The target was an ArsR family transcriptional regulator from Bacteriovoracales, or possibly one domain of it.

Target sequence: MNKVLKKAPIVAENLKLLAHEGRLKILCFLCDGEKSVSELEELTQLSQSQISQYLKKFEDKKIVRIRKDGKWSYYQICDQKMYSLIQSLHDIYCN

Starting nanobody, numbered sequentially along the chain: QVKLQESGGGLVQPGESLTLSCAVSVRIFRDSTVGWYRQAPGKQREMVASINSYGSTNYLDSVKGRFTVSRDNTKNTVKLQMNSLKPEDTAIYYCNAFFFENDEAENYWGQGTQVTVSS

Modelled complex:
Amino acid sequence: MNKVLKKAPIVAENLKLLAHEGRLKILCFLCDGEKSVSELEELTQLSQSQISQYLKKFEDKKIVRIRKDGKWSYYQICDQKMYSLIQSLHDIYCN
Amino acid sequence: QVKLQESGGGLVQPGESLTLSCAVSVRIFRDSTVGWYRQAPGKQREMVASINSYGSTNYLDSVKGRFTVSRDNTKNTVKLQMNSLKPEDTAIYYCNAFFFENDEAENYWGQGTQVTVSS
Repeated sequence: MNKVLKKAPIVAENLKLLAHEGRLKILCFLCDGEKSVSELEELTQLSQSQISQYLKKFEDKKIVRIRKDGKWSYYQICDQKMYSLIQSLHDIYCN
Repeated sequence: QVKLQESGGGLVQPGESLTLSCAVSVRIFRDSTVGWYRQAPGKQREMVASINSYGSTNYLDSVKGRFTVSRDNTKNTVKLQMNSLKPEDTAIYYCNAFFFENDEAENYWGQGTQVTVSS
């Protein structure tokens, strides 16, 4: 308990990132492995514009990173704390 | 050293089945999410199926009900059972292992195995 209180600003910031259905969906799908913007459009039904904005926000916060392969870009989750948080949400709500 | 080795690709007729196998290094097997991806010529690579370290699976909509991913803990392999194959499934299939080590996300790719479904 006491260690969470010392980390409250960081934890709150991460929870704010998840407090939107579109952002949560994108991060959940990225926990299964890397994806292109096109794959995320199909999976989330969000526009390319919305997905690109959310991905940029995640990249700026170092939650995701880009892997380039020729003309294609793939996004992957790269923050272990966010990954673990999403797995915990899955365990709570879906198992 | 992390190694991924795909096997099981080949040429089949529509409606037939193939099983792909990915041998994953013992060191990372239990902690990794393993995904099967495919890439047809001129197209971007796409995830087909994944299985995480807890055994939870996800599938591309177009393969749901036809493809099944599973873990074999005795052989440290992940298998992709592909049933009712269609010409549109023709691609190079890649195995990917995703895991965290020392707070860093690590991704390793196999070299790929060709699946060709003749029309």

Every structure described here, and every gain, loss or tie, came from computation rather than measurement.

The first design combined two replacements in the binder, S50->R in CDR2 and F100->Y in CDR3. S50 had only grazed the target's D32, whereas F100 had rested against the target's C78, D79, Q80 and Y83, where a loop ran into a helix. Carrying both replacements, the complex appeared far less stable than that of the incumbent, the best design so far and at this point the starting nanobody. No reliable binding pose emerged. Arginine may have been too long for its space, or the tyrosine hydroxyl may have been hard to bury, but the two effects could not be separated.

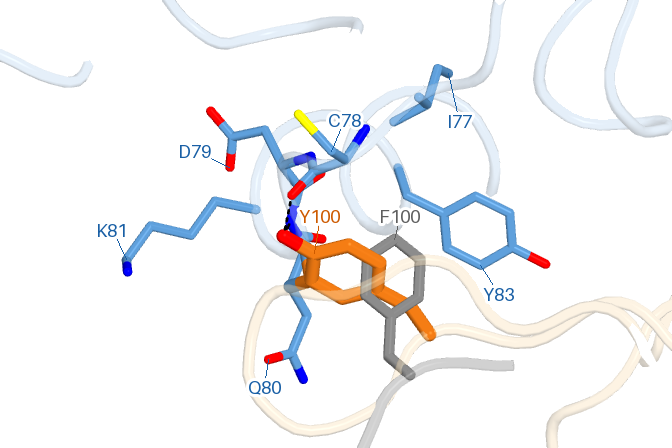
F100->Y beside target residues I77, C78, D79, Q80, K81 and Y83, with the old side chain in gray, the new one in orange and the target's residues in blue. Only one of the repeated predictions is pictured each time, with dashes for its possible hydrogen bonds; the text follows the consensus of the predictions, so the two can differ.

The next design made the replacement S56->T in the binder's CDR2, where serine had just brushed the target's H90. The change was expected to leave the strength of the complex about the same. Threonine made no lasting contact with the target, so its extra methyl group probably had little to act on at this edge of the interface. The starting nanobody remained the incumbent.

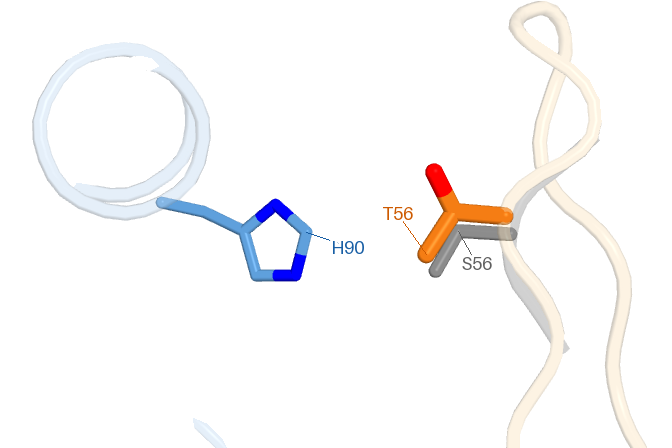
S56->T with the target's H90.

Y54->H in CDR2 was then paired with D103->G in CDR3. The binder's Y54 had made no consistent contact with the target, and D103 had lain at the fringe of the target's C78 and Q80. In the prediction, the pair seemed to enhance affinity, and this design became the incumbent. H54 still stood clear of the target, but the backbone of G103 formed a hydrogen bond to Q80. Glycine can adopt backbone angles that other residues resist, which may have let the loop settle closer, and removing a negative charge near the target's D79 could also have helped. Neither replacement was tested alone, and both were carried forward.

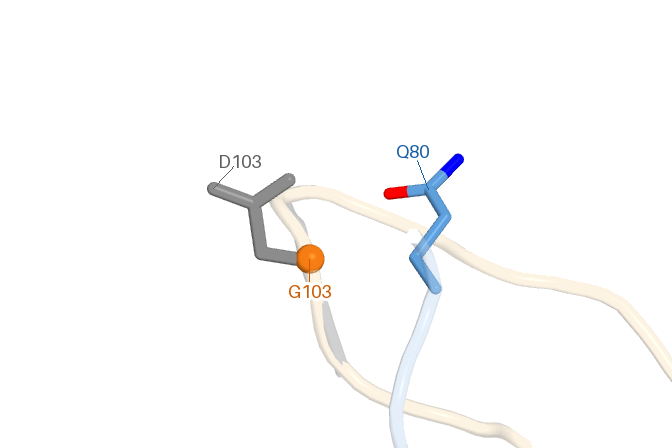
D103->G with the target's Q80.

Another CDR3 replacement followed, N107->D. The binder's asparagine had formed a hydrogen bond with Q76, on a strand of the target. The predicted verdict was greatly reduced binding, and the design was dropped. It could not be placed on the target with confidence, so there were no contacts to explain the loss. Aspartate is nearly the same shape as asparagine, but it is charged and its side chain cannot donate a hydrogen bond. Either difference might have mattered beside Q76, especially in a loop that already carried the acidic E104 and E106.

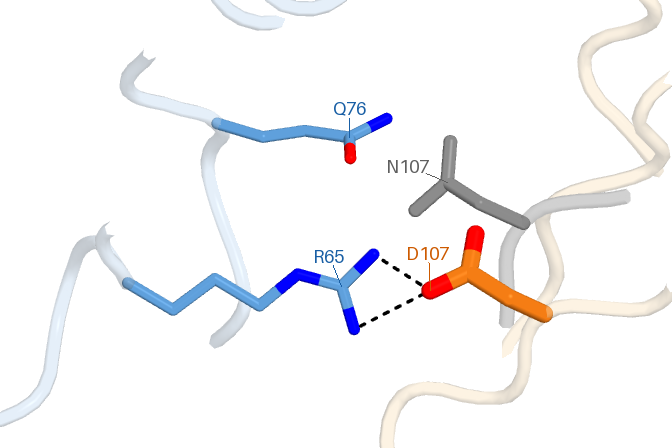
N107->D with the target's R65 and Q76.

In CDR1, the replacement T33->S removed a methyl group from a binder residue that, in the incumbent, had been hydrogen-bonded to the target's Y83. The computed result, in short, was likely worse binding. S33 lay against the target's D32 instead. The binder's F98 gained contact with the target's C31 and G33, and F100 with I77, but the framework gave ground: Y37 no longer packed against the target's E34, M47 left D32, and Q44 lost its hydrogen bond to S36. These scattered changes suggested a small shift of the whole binder that cost more than it returned. T33 was retained.

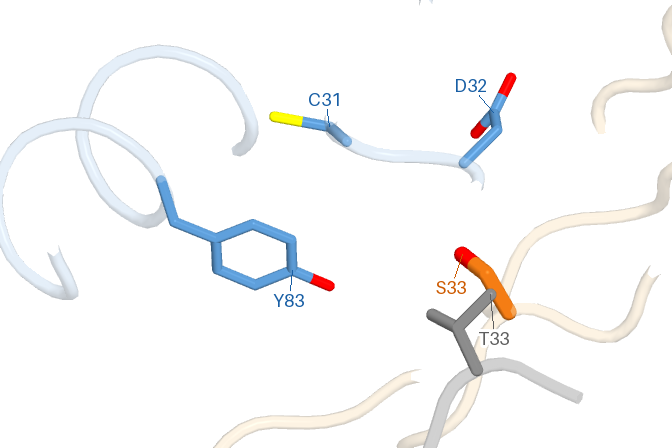
T33->S with the target's C31, D32 and Y83.

The following design joined V34->I in CDR1 with A105->P in CDR3. The binder's V34 had no regular contact with the target, while A105 had touched the target's C78 and made a backbone hydrogen bond to R65. With these two replacements, the modelled complex appeared less stable than the incumbent's, and neither was kept.

I34 remained out of contact. P105 sat against the target's R65, Q76 and C78, but the backbone hydrogen bond was gone, perhaps because proline constrained the loop. The binder gained a salt bridge from E104 to the target's R65 and a hydrogen bond from S56 to H90. Meanwhile its framework residues Y37, R45 and M47 lost their packing on the target's E34, Y74 and G33, respectively. As with T33->S, new loop contacts apparently did not make up for a looser framework.

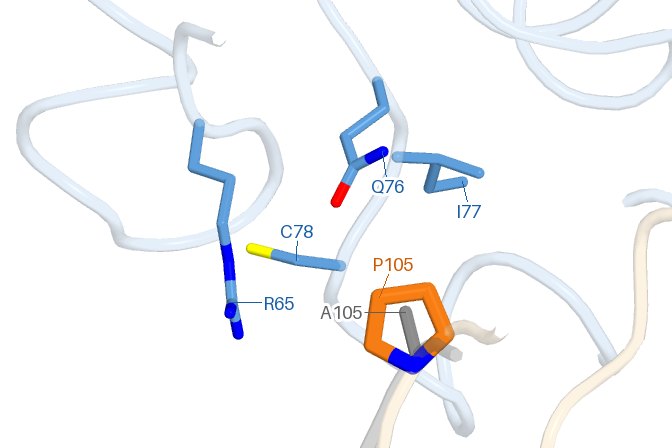
A105->P with the target's R65, Q76, I77 and C78.

Next, E106->V was combined with N107->D in CDR3. The binder's E106 had made only glancing contact with the target's R65, and N107 had supplied the hydrogen bond to Q76. The pair was expected to weaken the complex severely and was discarded. Again no dependable pose was found. Since N107->D had done the same alone, it was probably sufficient cause here. Removing the neighbouring negative charge did not rescue it, which argued against simple crowding of acidic residues in the loop as the whole explanation.

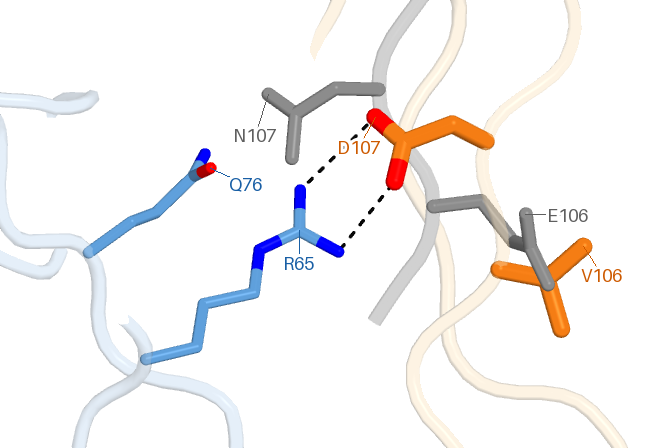
N107->D and E106->V with the target's R65 and Q76.

The replacement F100->I exchanged a flat ring for a branched aliphatic side chain in CDR3, at the position that had covered the target's C78, D79, Q80 and Y83. It seemed to diminish predicted affinity sharply. I100 still reached Q80 and Y83 but no longer C78 or D79, and the binder's N58 lost its packing against the target's D32. Hydrophobicity alone was apparently not enough, as this patch seemed to need the breadth of a ring. The incumbent kept its phenylalanine.

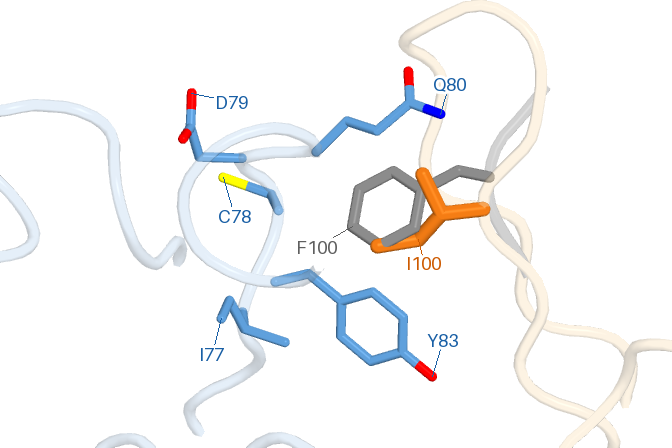
F100->I with the target's I77, C78, D79, Q80 and Y83.

Back in CDR2, S56->F put a large aromatic side chain where the binder's serine had scarcely reached the target's H90. The computed verdict was essentially unchanged binding, so the incumbent stood. F56 did pack against H90, but a contact at the rim may have stayed too exposed to solvent to add much. With serine, threonine and phenylalanine all faring alike, position 56 looked tolerant and of little consequence.

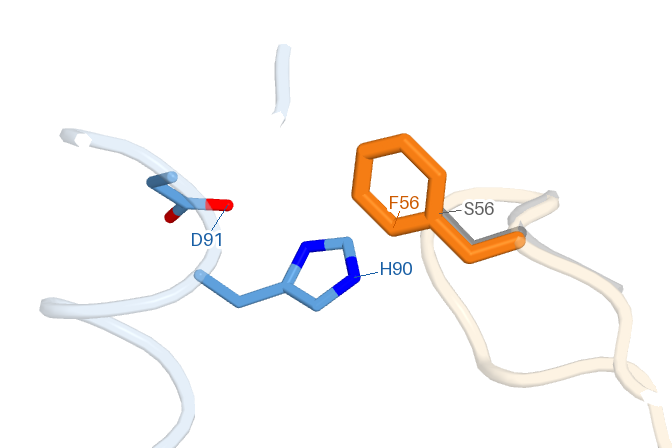
S56->F with the target's H90 and D91.

The design after that carried F100->W, enlarging the CDR3 ring that had lain across the target's C78, D79, Q80 and Y83. The short version of the prediction was likely better binding, and this design took over as the incumbent. W100 kept all of those contacts and extended to the target's I77. Elsewhere in the binder, A105 lost its packing on C78 and N107 its hydrogen bond to Q76. The broader indole surface plausibly outweighed those losses in this setting.

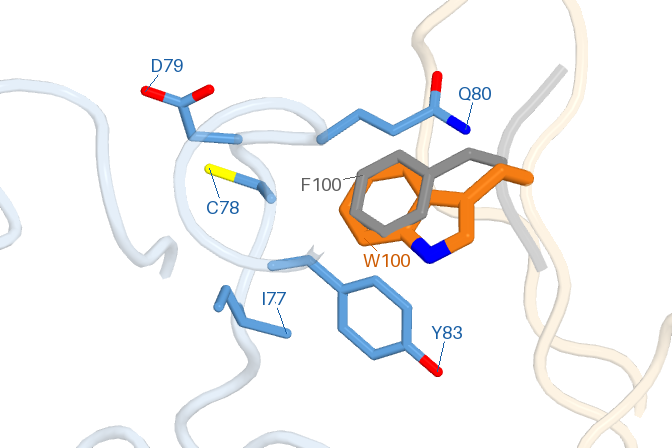
F100->W with the target's I77, C78, D79, Q80 and Y83.

G103->N and N107->T were then made together in CDR3. In the new incumbent, the binder's G103 only skimmed the target's Q80, and N107 was in marginal contact with R65 and Q76. With both in place, the predicted complex appeared about as stable as the incumbent's, and they were not adopted. T107 formed a hydrogen bond to Q76, while N103 made only faint contact with C78 and Q80. A hydroxyl could evidently reach Q76, although any benefit was either small or offset by giving up the glycine.

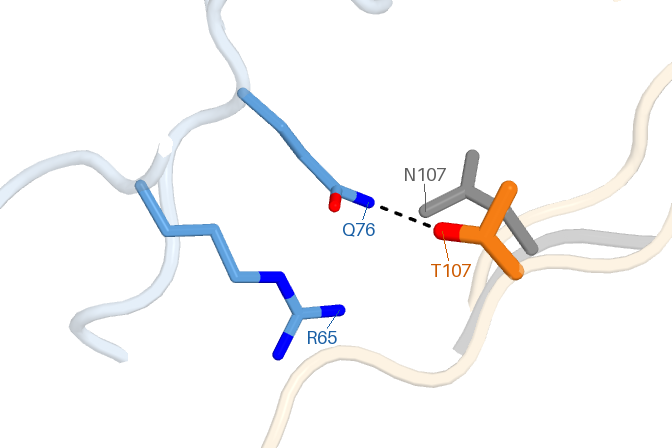
N107->T with the target's R65 and Q76.

Histidine was next introduced at two binder positions, through T33->H in CDR1 and G103->H in CDR3. T33 by now rested against the target's D32, and G103 lay at the edge of Q80. These replacements were expected to weaken the complex greatly, and the incumbent was retained. Yet H33 still packed on D32 and added a hydrogen bond to its backbone, H103 bonded to Q80, and the binder's N107 regained its bond to Q76. The visible loss was the packing of the binder's F98 on the target's I77. These contacts did not account for so large a drop, though fitting rings where small residues had been may have strained the loops.

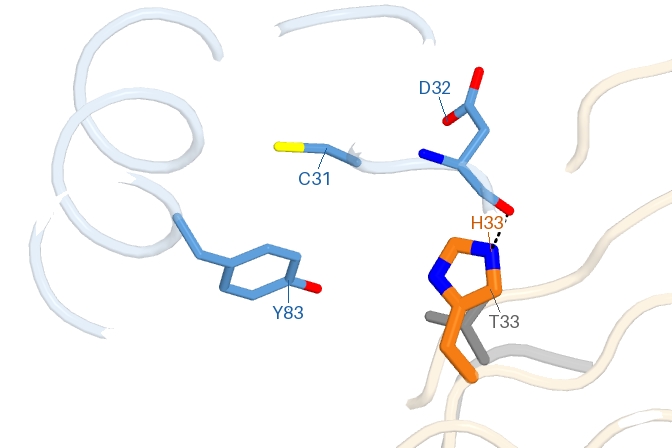
T33->H with the target's C31, D32 and Y83.

F98->L and W100->K together replaced a pair of CDR3 aromatics. The binder's F98 had packed against the target's I77 and Y83, and W100 against the stretch from I77 to Q80 as well as Y83. In the modelling, the changes seemed to diminish affinity drastically, and both were rejected. No trustworthy pose remained. Stripping out both rings and adding a charge probably dismantled the binder's main hydrophobic patch, although the share due to each replacement was unknown.

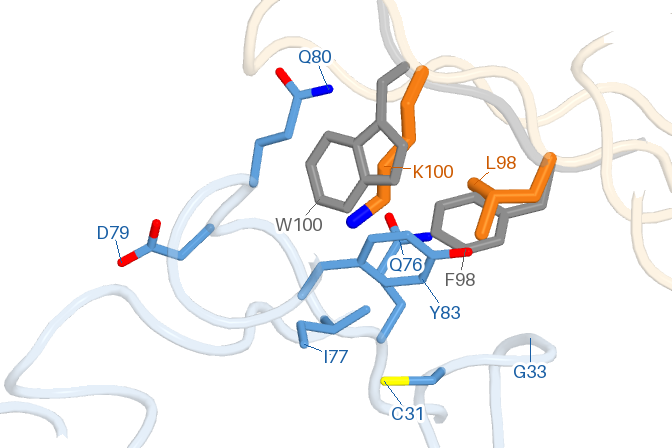
W100->K and F98->L, laid onto the earlier design's pose, with the target's C31, G33, Q76, I77, D79, Q80 and Y83.

Another design paired N58->K in CDR2 with N107->S in CDR3. The binder's N58 had been hydrogen-bonded to D32, in a helix of the target, while N107 had only loosely approached R65 and Q76. The verdict on the pair was improved predicted binding, and both were carried forward in a new incumbent.

K58 packed against D32 and formed a salt bridge with it, and S107 made a hydrogen bond to Q76. The binder's S50 also bonded to the backbone of D32, A105 returned to C78, and W109 gained contact with R67. In exchange, the binder's M47, F98 and W100 lost their packing on the target's G33, Y83 and I77, respectively. A positive charge was a natural match for D32, and a short hydroxyl suited Q76, but neither replacement could be credited alone.

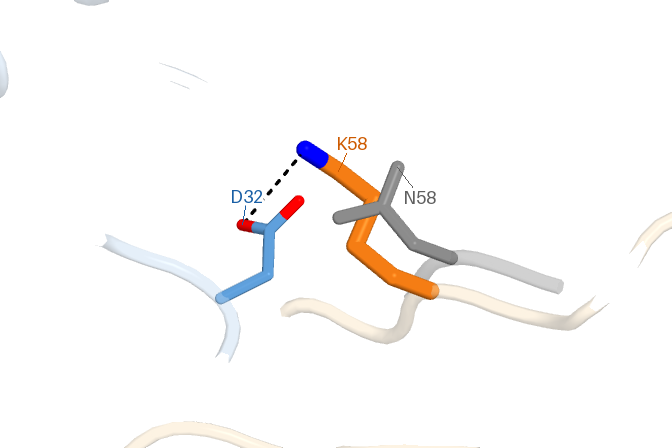
N58->K with the target's D32.

On this background, W100->F restored the original CDR3 residue where tryptophan had been covering the target's C78, D79, Q80 and Y83. The prediction came down to little or no change in binding, so W100 stayed. F100 touched the same residues, while the binder's F98 regained the target's Y83 and Q44 gained a hydrogen bond to S38. Tryptophan's earlier advantage therefore seemed to depend on its surroundings. Once it no longer reached I77, the smaller ring could apparently do the same job.

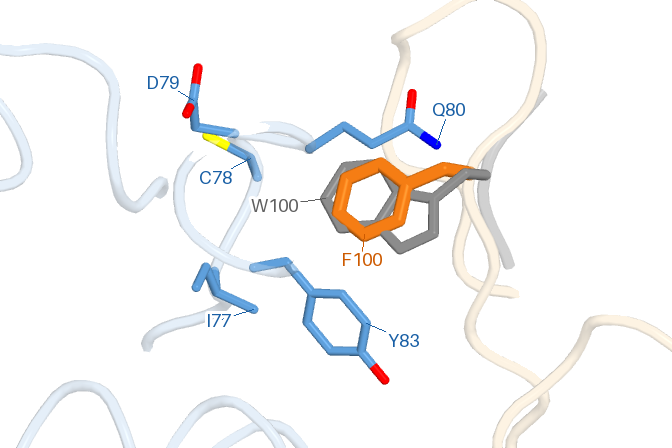
W100->F with the target's I77, C78, D79, Q80 and Y83.

K58->Y in CDR2 was then combined with W100->L in CDR3. The binder's K58 had held the salt bridge to the target's D32, and W100 had spanned C78, D79, Q80 and Y83. Carrying these replacements, the computed complex appeared far less stable than the incumbent's, and they were set aside.

Y58 lay against the target's D32, K35 and L43 but could form no salt bridge. L100 touched the same residues as tryptophan had. The binder's M47 traded the target's K35 for G33, F98 regained Y83, and W109 lost R67. The missing charge pair and the smaller surface of leucine were both plausible causes, the latter echoing the result with isoleucine. Touching the same residues did not necessarily mean fitting them equally well.

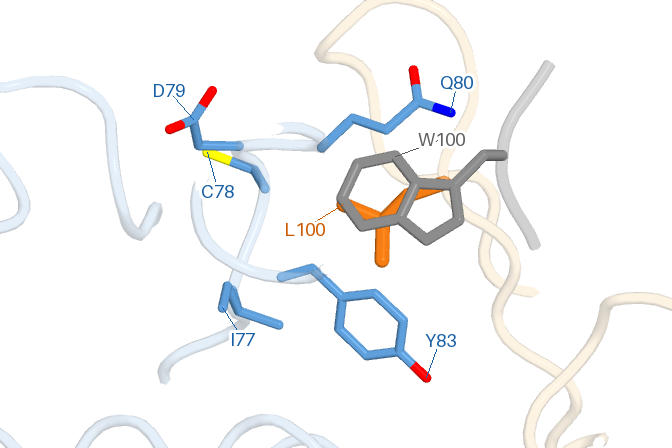
W100->L with the target's I77, C78, D79, Q80 and Y83.

The best design overall carried Y54->H, N58->K, F100->W, D103->G and N107->S. It was predicted to bind far better than the starting nanobody, and its interface was modelled with confidence.

Final sequence: QVKLQESGGGLVQPGESLTLSCAVSVRIFRDSTVGWYRQAPGKQREMVASINSHGSTKYLDSVKGRFTVSRDNTKNTVKLQMNSLKPEDTAIYYCNAFFWENGEAESYWGQGTQVTVSS

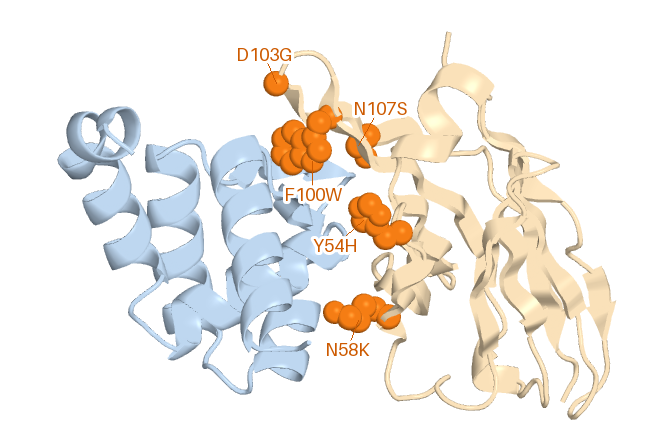
The whole final complex, with the target in pale blue, the binder in pale orange and the side chains that differ from the start as orange spheres.

Taken together, the predictions favored a binder with an aromatic patch in CDR3: F98 against the target's I77, and tryptophan or phenylalanine at position 100 across C78, D79, Q80 and Y83. Around that patch, the best design had a flexible glycine at 103, an alanine at 105 whose backbone bonded to the target's R65, and a small, neutral hydrogen-bond donor at 107 facing Q76. In CDR2, the predictions favored lysine at 58 opposite the target's D32, backed by a small serine at 50, although the lysine's gain was seen only together with S107. Position 56 tolerated both small and large side chains.

The binder's framework carried much of the remaining interface. Y37 and W109 lay against the target's E34, Q44 bonded to S36, R45 engaged Y74, and E46 and M47 met E39. Designs that loosened several framework contacts fared worse in the predictions even when their loops gained new ones.

The clearest things to avoid, each predicted to hurt on its own, were aspartate at binder position 107, isoleucine at 100 and serine at 33. Tyrosine, lysine or leucine at 100, arginine at 50, tyrosine at 58, leucine at 98, proline at 105 and histidine at 33 or 103 were also suspect, but each was seen only alongside another replacement.